The target was a NUDIX domain-containing protein from Streptomyces.

Target sequence: MSGTDACPVDVTVLLQREDGRVLLVPRPGPLAPPTGVLRHGEPVTARALSEVRRQTGVGVDPGDLEFCHLVHRRTAGGRGRLAVVFTAQRWTGRPRPATVWADPARPPAARTPRTAALLAEFTAGALLSLQGWTVADGGEA

Starting nanobody, numbered sequentially along its chain: QVQLQESGGGLVQAGGSLRLSCAASGSDISINIVTWYRQAPGKQREWVATMLPDGTPQYASSVEGRFTLSRDNAKNTVYLQMNSLKPEDTAVYYCNLYDEGVNYWGQGTQVTVSS

In silico complex, binder last:
Amino acid sequence: MSGTDACPVDVTVLLQREDGRVLLVPRPGPLAPPTGVLRHGEPVTARALSEVRRQTGVGVDPGDLEFCHLVHRRTAGGRGRLAVVFTAQRWTGRPRPATVWADPARPPAARTPRTAALLAEFTAGALLSLQGWTVADGGEA
Amino acid sequence: QVQLQESGGGLVQAGGSLRLSCAASGSDISINIVTWYRQAPGKQREWVATMLPDGTPQYASSVEGRFTLSRDNAKNTVYLQMNSLKPEDTAVYYCNLYDEGVNYWGQGTQVTVSS
Repeated sequence: MSGTDACPVDVTVLLQREDGRVLLVPRPGPLAPPTGVLRHGEPVTARALSEVRRQTGVGVDPGDLEFCHLVHRRTAGGRGRLAVVFTAQRWTGRPRPATVWADPARPPAARTPRTAALLAEFTAGALLSLQGWTVADGGEA
Repeated sequence: QVQLQESGGGLVQAGGSLRLSCAASGSDISINIVTWYRQAPGKQREWVATMLPDGTPQYASSVEGRFTLSRDNAKNTVYLQMNSLKPEDTAVYYCNLYDEGVNYWGQGTQVTVSS
């Protein structure tokens, strides 16, 4: 067993329609963008494409996946996680019926707290966000 | 003008049941998201359950198996059937409707579960 306590990495994709709305999925509930955990031995973009297909039913061509945002979130117990956020504006197929197109500036109340923060940071055009870090931890004041 | 009216709250003994109603006007529940939240005194508002536009329900883990969403599109009303109620379910229950980028809220209905 490795003695290192590696930082877990989440991968999230914002599928964005021409009107600016983003696709939210019902799992885990309440609504959130498609998200998964990066596995060892795979590129971060492969995880992104796999989670989109699995959770929404649509396929994104690798060339249409764009980097958007990096989030460093402090979790319970003072540990951290990274989230790599991508966008895509083109895909094939239709999203599953239970998915919802939402205005990222005015998202539905039925969303995870993590989703609310992510969409606010996306709307603000953030490239890096520190969530839950204090000034003493080197976080944003 | 969108308006939401919650009803069906009351006092009930633990183990009992209540059915809450959220009647909407000015917006069609069958094509919009309807969500129940609750807020106990001194606590933050907590997500309870969501009716997605296609009729698929979602539930918070604390209520799954005990609460059931349904709707009557002809009456433009969403229902929350609450069974096996516990004292920790005591709260004001609020209905939310999300329509075209706007969240609408009702005034809430009190649910009190005595031990």

All structures and binding changes described here were computed, not measured.

The first variant changed the binder's threonine 50 to lysine, aspartate 54 to glycine and glycine 101 to tryptophan. Thr50 had rested against target Ala110, Asp54 had hydrogen-bonded to the backbone of target Ala98, and the Gly101 backbone had bonded to target Arg106. The takeaway was that predicted binding deteriorated sharply. No reliable bound arrangement emerged, and the loss could not be assigned to any one substitution.

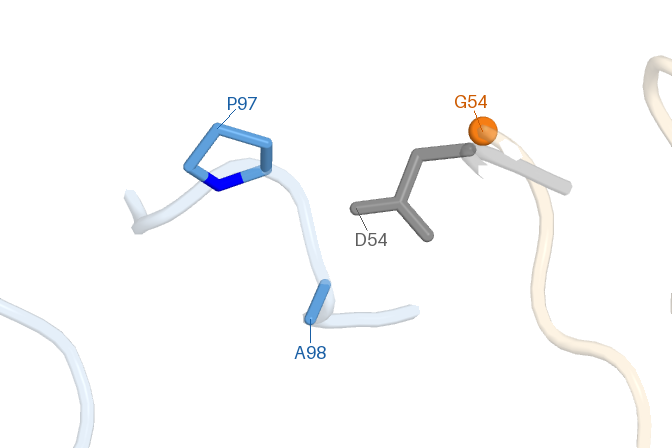
Aspartate 54 to glycine is overlaid on the earlier pose, with the old residue gray, the new one orange, and target Pro97 and Ala98 blue. Throughout, dashed lines are the polar contacts of just the one model drawn; only those that persist from model to model count as bonds in the text.

Glycine 101 to tryptophan was then tried alone, at the binder CDR3 position whose backbone bonded to target Arg106. Its modelled affinity seemed lower than that of the parent sequence, meaning the best design so far. The binder could not be placed with confidence. Plausibly, a bulky ring fitted poorly where there had been no side chain.

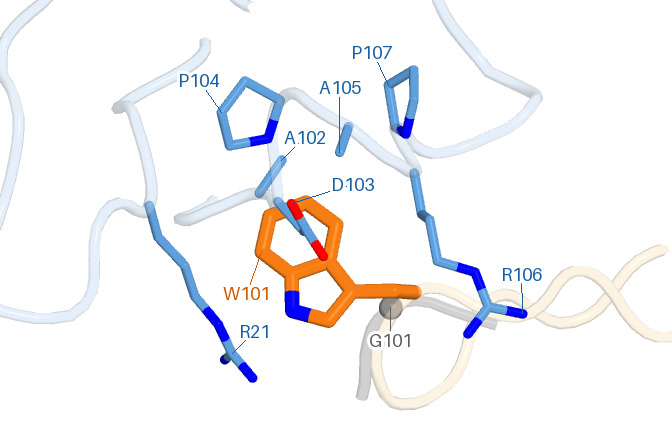
Glycine 101 to tryptophan is overlaid near target Arg21, Asp103 and Arg106.

Tyrosine 98 to leucine replaced a CDR3 residue that lay against target Arg106, Pro107 and Pro108 and hydrogen-bonded to the target backbone at Asp103 and Arg106. Against the parent sequence, the prediction was far worse, with no dependable pose. Leucine has neither a flat ring nor a hydroxyl, so packing and hydrogen bonding probably both suffered.

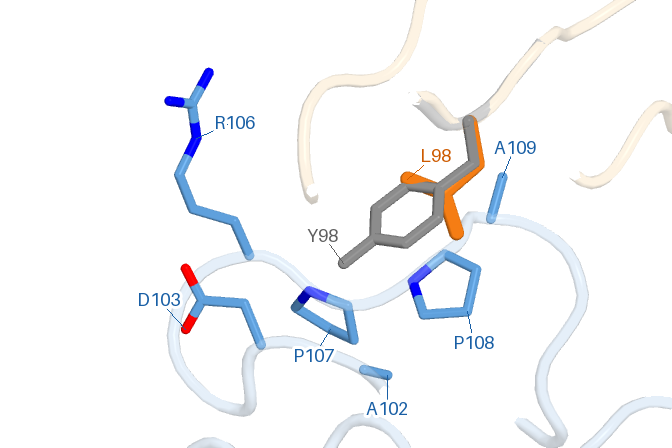
Tyrosine 98 to leucine is overlaid beside target Asp103, Arg106, Pro107 and Pro108.

Isoleucine 33 to leucine altered a CDR1 residue that touched target Val100 and Pro108. Here, predicted binding improved, and the variant became the parent sequence. Leu33 kept target Pro108 and reached Leu31 instead of Val100. Binder Pro53 took up target Val100 and binder Tyr98 gained target Ala102, while binder Thr50 loosened from target Ala110. Moving the side chain's branch point may have let the hydrophobic surfaces settle together better.

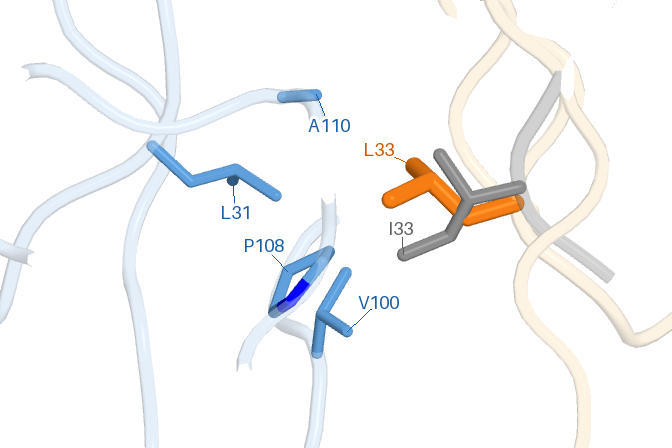
Isoleucine 33 to leucine is shown with target Leu31, Val100 and Pro108.

Leucine 52 to phenylalanine enlarged a CDR2 residue lying against target Pro26 and Leu31. Computed affinity appeared lower than the parent sequence's. The ring kept both partners and added target Ala98, Thr99 and Val100, but binder Leu33, Pro53 and Asp54 lost their packing against target Leu31, Val100 and Ala98, respectively. It seemed to gain surface at its neighbors' expense.

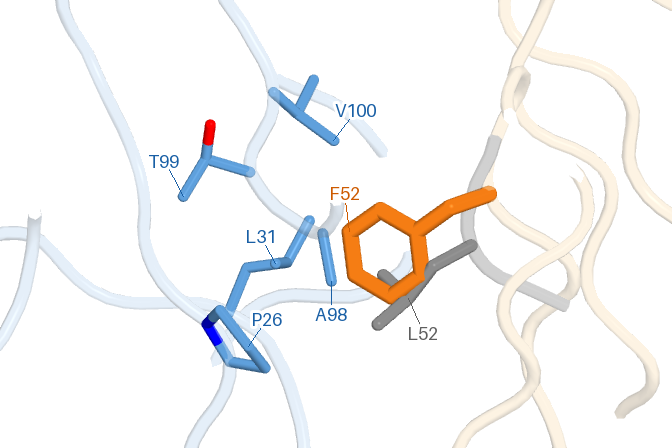
Leucine 52 to phenylalanine is shown among target Pro26, Leu31, Ala98, Thr99 and Val100.

Proline 53 to valine changed the CDR2 residue resting on target Val100. Relative to the parent sequence, predicted binding was worse. Val53 made no lasting contact with the target. Both residues are nonpolar, so proline's restraint on the backbone may have been what held this part of the loop in place.

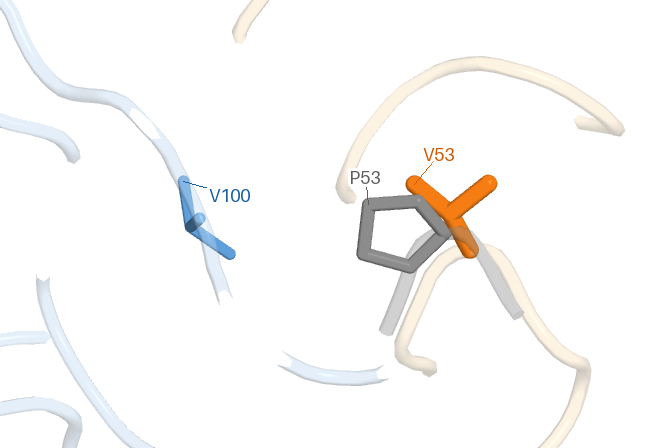
Proline 53 to valine is shown with target Val100.

The next variant combined threonine 56 to serine and glutamine 58 to arginine in CDR2 with valine 102 to glutamate in CDR3. Only Gln58 had engaged the target steadily, bonding to its backbone at Arg27 and Gly29. The upshot was improved predicted binding, and all three substitutions were carried forward. Ser56 stayed out of steady contact, Arg58 leaned on target Pro26, and Glu102 formed a salt bridge with target Arg106. That pairing of opposite charges was a plausible cause, though no variant isolated it.

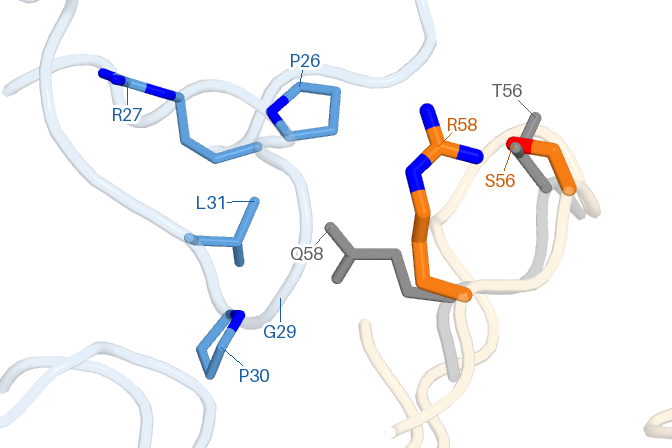
Glutamine 58 to arginine and threonine 56 to serine are shown with target Pro26, Arg27 and Gly29.

Glycine 101 to serine revisited the binder residue whose backbone bonded to target Arg106. Modelled affinity seemed higher than the parent sequence's, and the serine was kept. Ser101 hydrogen-bonded to target Arg21, while binder Glu100 gained a salt bridge to target Arg17 and packing against target Arg21 and Trp101. A small polar group apparently fitted where tryptophan had not, and may have helped position its neighbor.

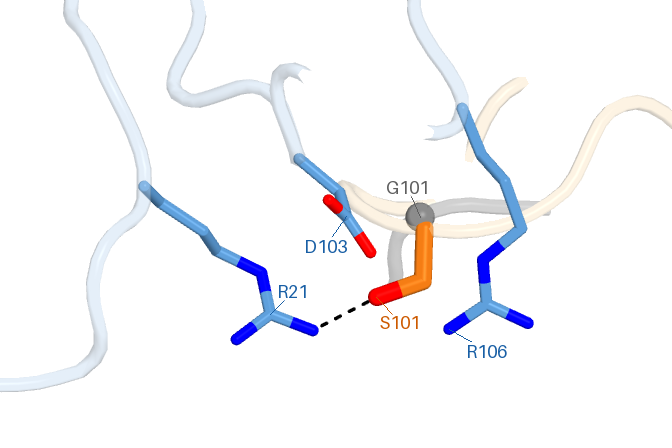
Glycine 101 to serine is shown with target Arg21, Asp103 and Arg106.

Glutamate 100 to aspartate shortened the CDR3 side chain that paired with target Arg17 and Arg21 and lay against target Trp101. Set beside the parent sequence, the variant was predicted to bind worse. Asp100 retained Arg21 but lost Arg17 and Trp101, and binder Ser101 lost its bond to Arg21. With the charge unchanged, reach was the likely difference.

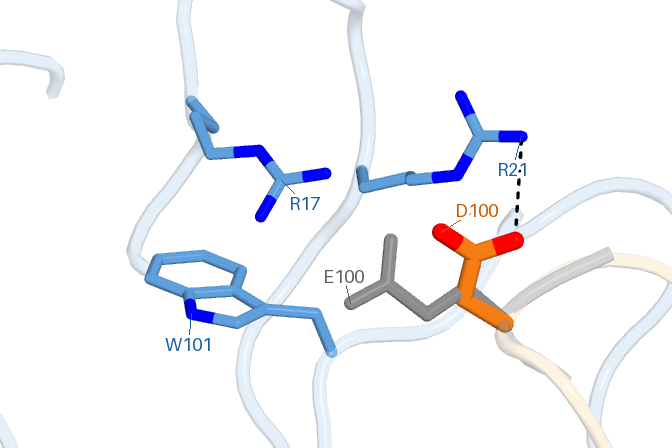
Glutamate 100 to aspartate is shown with target Arg17, Arg21 and Trp101.

Tyrosine 98 to valine replaced the binder ring that contacted target Ala102 and Arg106 through Pro108. The result was a steep deterioration in predicted binding. No trustworthy pose was found. Like leucine, valine presumably could neither cover that surface nor supply tyrosine's hydrogen bonds to the target backbone.

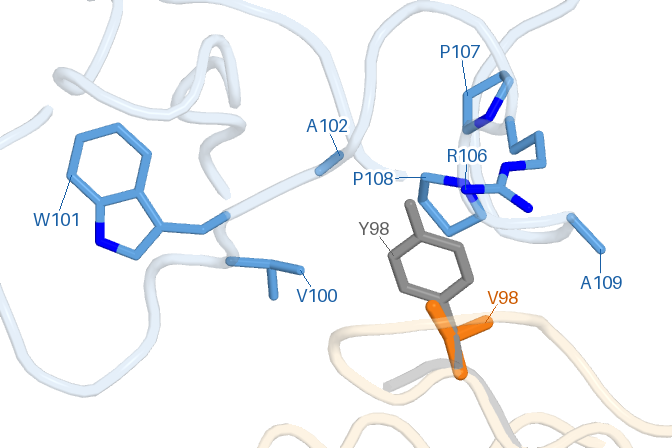
Tyrosine 98 to valine is overlaid near target Ala102, Arg106, Pro107 and Pro108.

Threonine 50 to glutamate was paired with tyrosine 98 to glycine. Binder Thr50 only grazed target Ala110, whereas Tyr98 had the packing and hydrogen bonds just described. Computed affinity appeared far lower than the parent sequence's, and the binder's placement was uncertain. Losing the ring was a likely cause, given the leucine and valine variants, but glutamate's share was unknown.

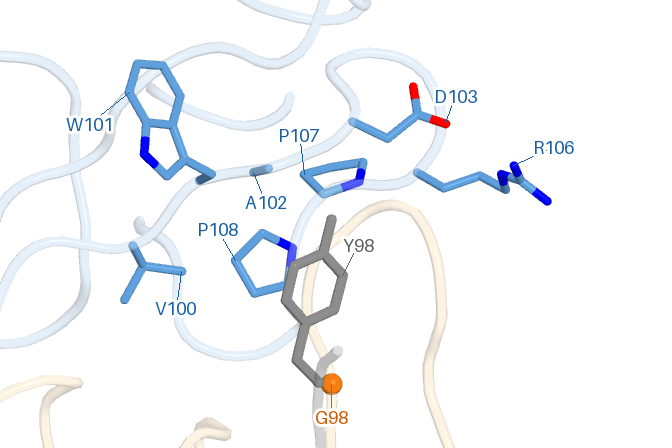
Tyrosine 98 to glycine is overlaid near target Ala102, Asp103, Arg106 and Pro108.

Leucine 52 to isoleucine, proline 53 to serine and asparagine 96 to methionine came together. These binder residues had touched target Pro26, Val100 and, faintly, Ala109, respectively. Against the parent sequence, the prediction was much worse, leaving no reliable contacts to interpret. Removing proline may again have loosened CDR2, although the effects could not be separated.

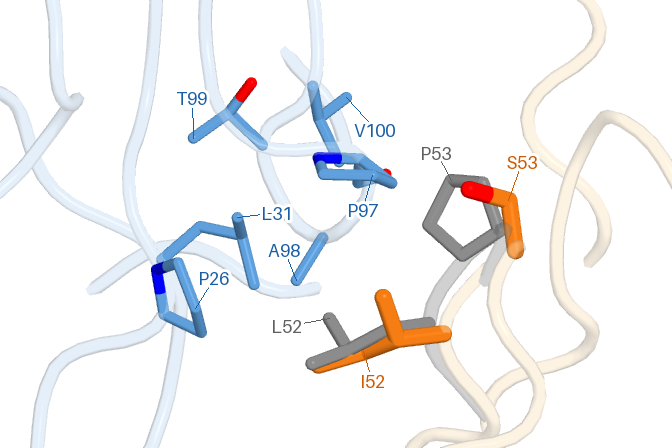
Leucine 52 to isoleucine and proline 53 to serine are overlaid near target Pro26, Leu31 and Val100.

Leucine 52 to phenylalanine was tried in the updated parent sequence, where binder Leu52 touched only target Pro26. The takeaway this time was a large drop in predicted binding. The binder adopted a different pose, with Phe52 against target Arg111, suggesting that the ring was hard to accommodate at its usual site in this background.

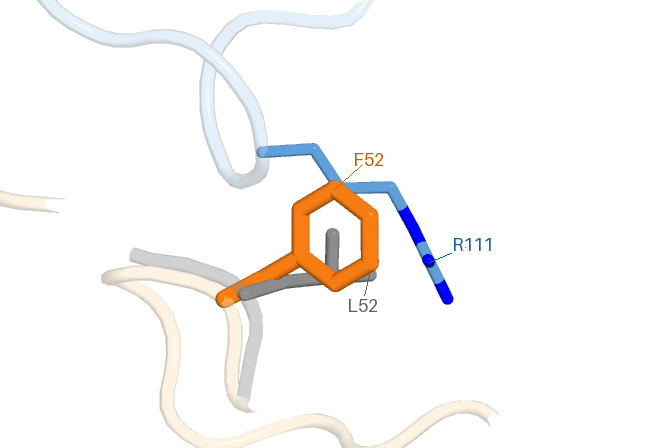
Leucine 52 to phenylalanine is shown with target Arg111, the earlier binder overlaid on the variant's pose.

Leucine 33 to methionine accompanied glutamate 100 to glutamine. Binder Leu33 had touched target Pro108, and Glu100 had paired with target Arg17 and Arg21. Modelled affinity seemed lower than the parent sequence's. Met33 contacted target Leu31 and Pro108, but Gln100 merely brushed Arg21, and binder Tyr98 lost its bond to target Asp103. Removing the negative charge was the likelier cause, though methionine was not tested alone.

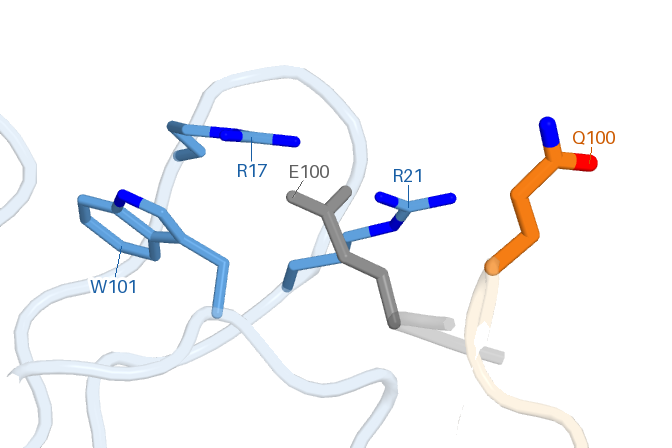
Glutamate 100 to glutamine is shown with target Arg17, Arg21 and Trp101.

Asparagine 103 to isoleucine changed a CDR3 residue that hydrogen-bonded to the target backbone at Pro107 and Ala109 and lay against Pro108. Compared with the parent sequence, predicted binding was far worse, and no convincing pose emerged. Isoleucine's side chain cannot form hydrogen bonds, so it probably left those backbone groups without a partner.

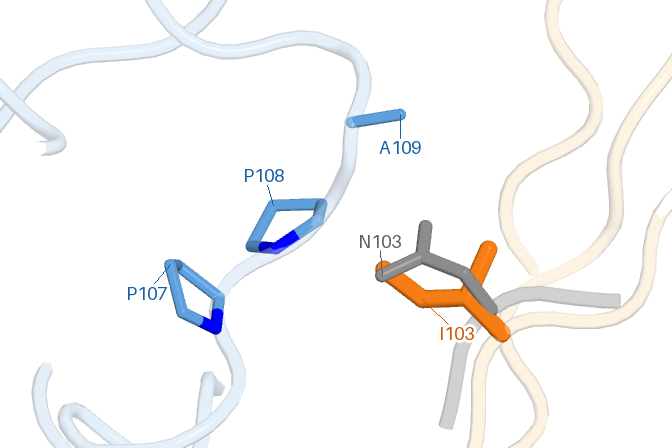
Asparagine 103 to isoleucine is overlaid beside target Pro107, Pro108 and Ala109.

Arginine 58 to glutamate reversed the charge of a CDR2 residue that by then only skimmed target Pro26. In this case predicted binding held about steady, and the parent sequence was retained. Glu58 lightly touched target Pro26 through Gly29, while binder Thr35 lost contact with target Ala110. Charge seemed to matter little at so loose a contact.

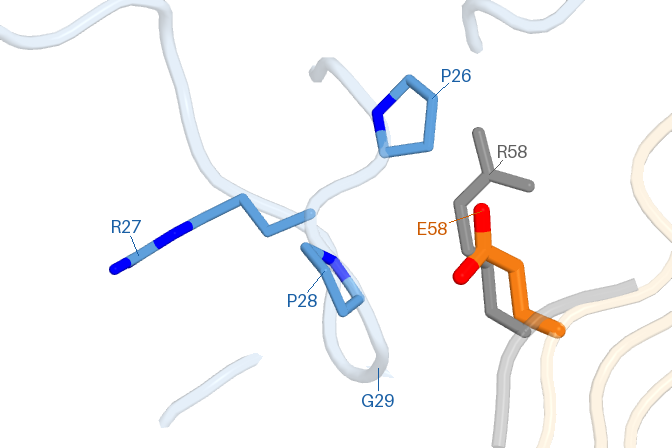
Arginine 58 to glutamate is shown with target Pro26, Arg27, Pro28 and Gly29.

Another variant combined aspartate 54 to valine, tyrosine 98 to phenylalanine and asparagine 103 to phenylalanine. Binder Asp54 had rested on target Pro97 and Ala98, while Tyr98 and Asn103 had both bonded to the target backbone. Computed affinity appeared much lower than the parent sequence's, with no dependable pose. Lost hydrogen bonds were a reasonable explanation, but the value of tyrosine's hydroxyl alone remained untested.

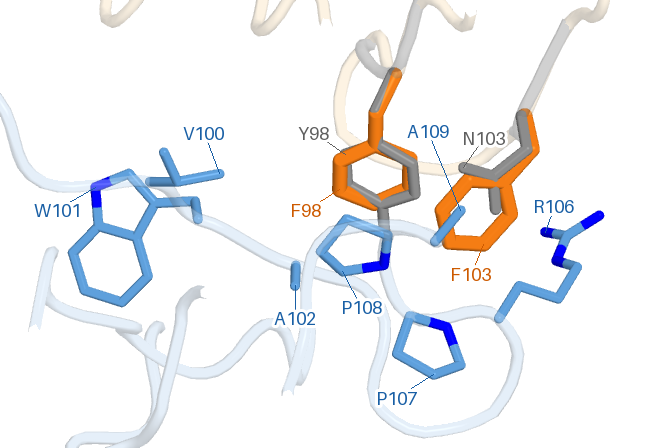
Tyrosine 98 to phenylalanine and asparagine 103 to phenylalanine are overlaid near target Arg106 through Ala109.

Threonine 50 to leucine was combined with leucine 52 to phenylalanine in CDR2. Thr50 had grazed target Ala110, and Leu52 had touched target Pro26. Against the parent sequence, predicted binding was better, and both substitutions were kept. Phe52 spread across target Pro26, Leu31, Ala98, Thr99 and Val100, while Leu50 lightly touched target Pro30 and Ala110. Binder Arg58 settled onto Pro26, though binder Leu33, Thr35 and Pro53 gave up contacts. Phenylalanine alone had twice been unfavorable, once with these same partners, so its contacts did not explain the gain. Leu50 may have helped seat the ring or contributed independently.

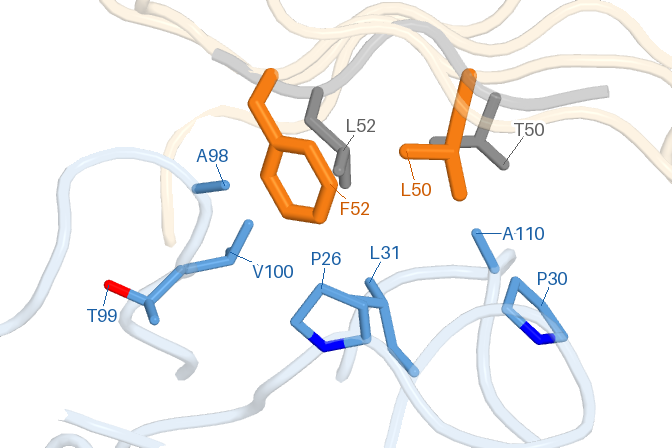
Threonine 50 to leucine and leucine 52 to phenylalanine are shown with target Pro26, Pro30, Leu31, Val100 and Ala110.

That variant was the best overall, and was predicted to bind far better than the starting nanobody, with a confidently modelled interface.

Final sequence: QVQLQESGGGLVQAGGSLRLSCAASGSDISINLVTWYRQAPGKQREWVALMFPDGSPRYASSVEGRFTLSRDNAKNTVYLQMNSLKPEDTAVYYCNLYDESENYWGQGTQVTVSS

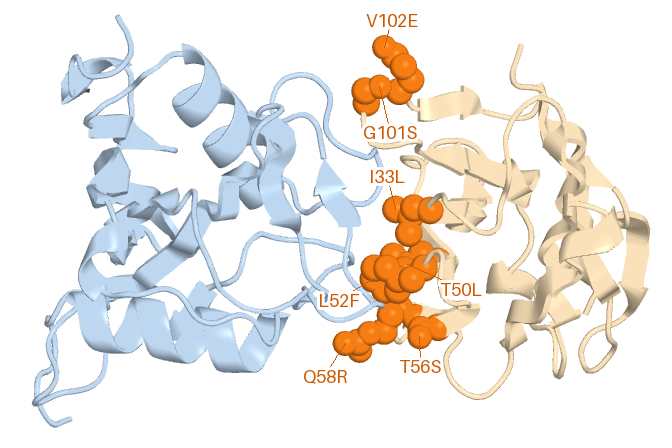
The final complex is shown with the target pale blue, the binder pale orange, and side chains differing from the start as orange spheres.

The predictions favored a binder anchored by CDR3. Tyr98 and Asn103 supplied packing and hydrogen bonds to the backbone of the target loop spanning Asp103 to Ala109. Binder position 100 was best served by an acid long enough to reach target Arg17 and Arg21, and position 101 by a small polar serine. Binder Glu102 complemented target Arg106, although its separate benefit was untested.

Elsewhere on the binder, the predictions favored Leu33, Pro53, and Phe52 together with Leu50, around the largely nonpolar target patch that included Leu31 and Val100. The binder's framework residues Tyr37 and Trp105 met target Ala109, and its Trp47 met target Pro30, but these were never varied. Binder position 58 tolerated either charge. The predictions argued against replacing the binder's Tyr98, Asn103 or Pro53, shortening or neutralizing Glu100, placing a bulky residue at 101, or introducing Phe52 by itself.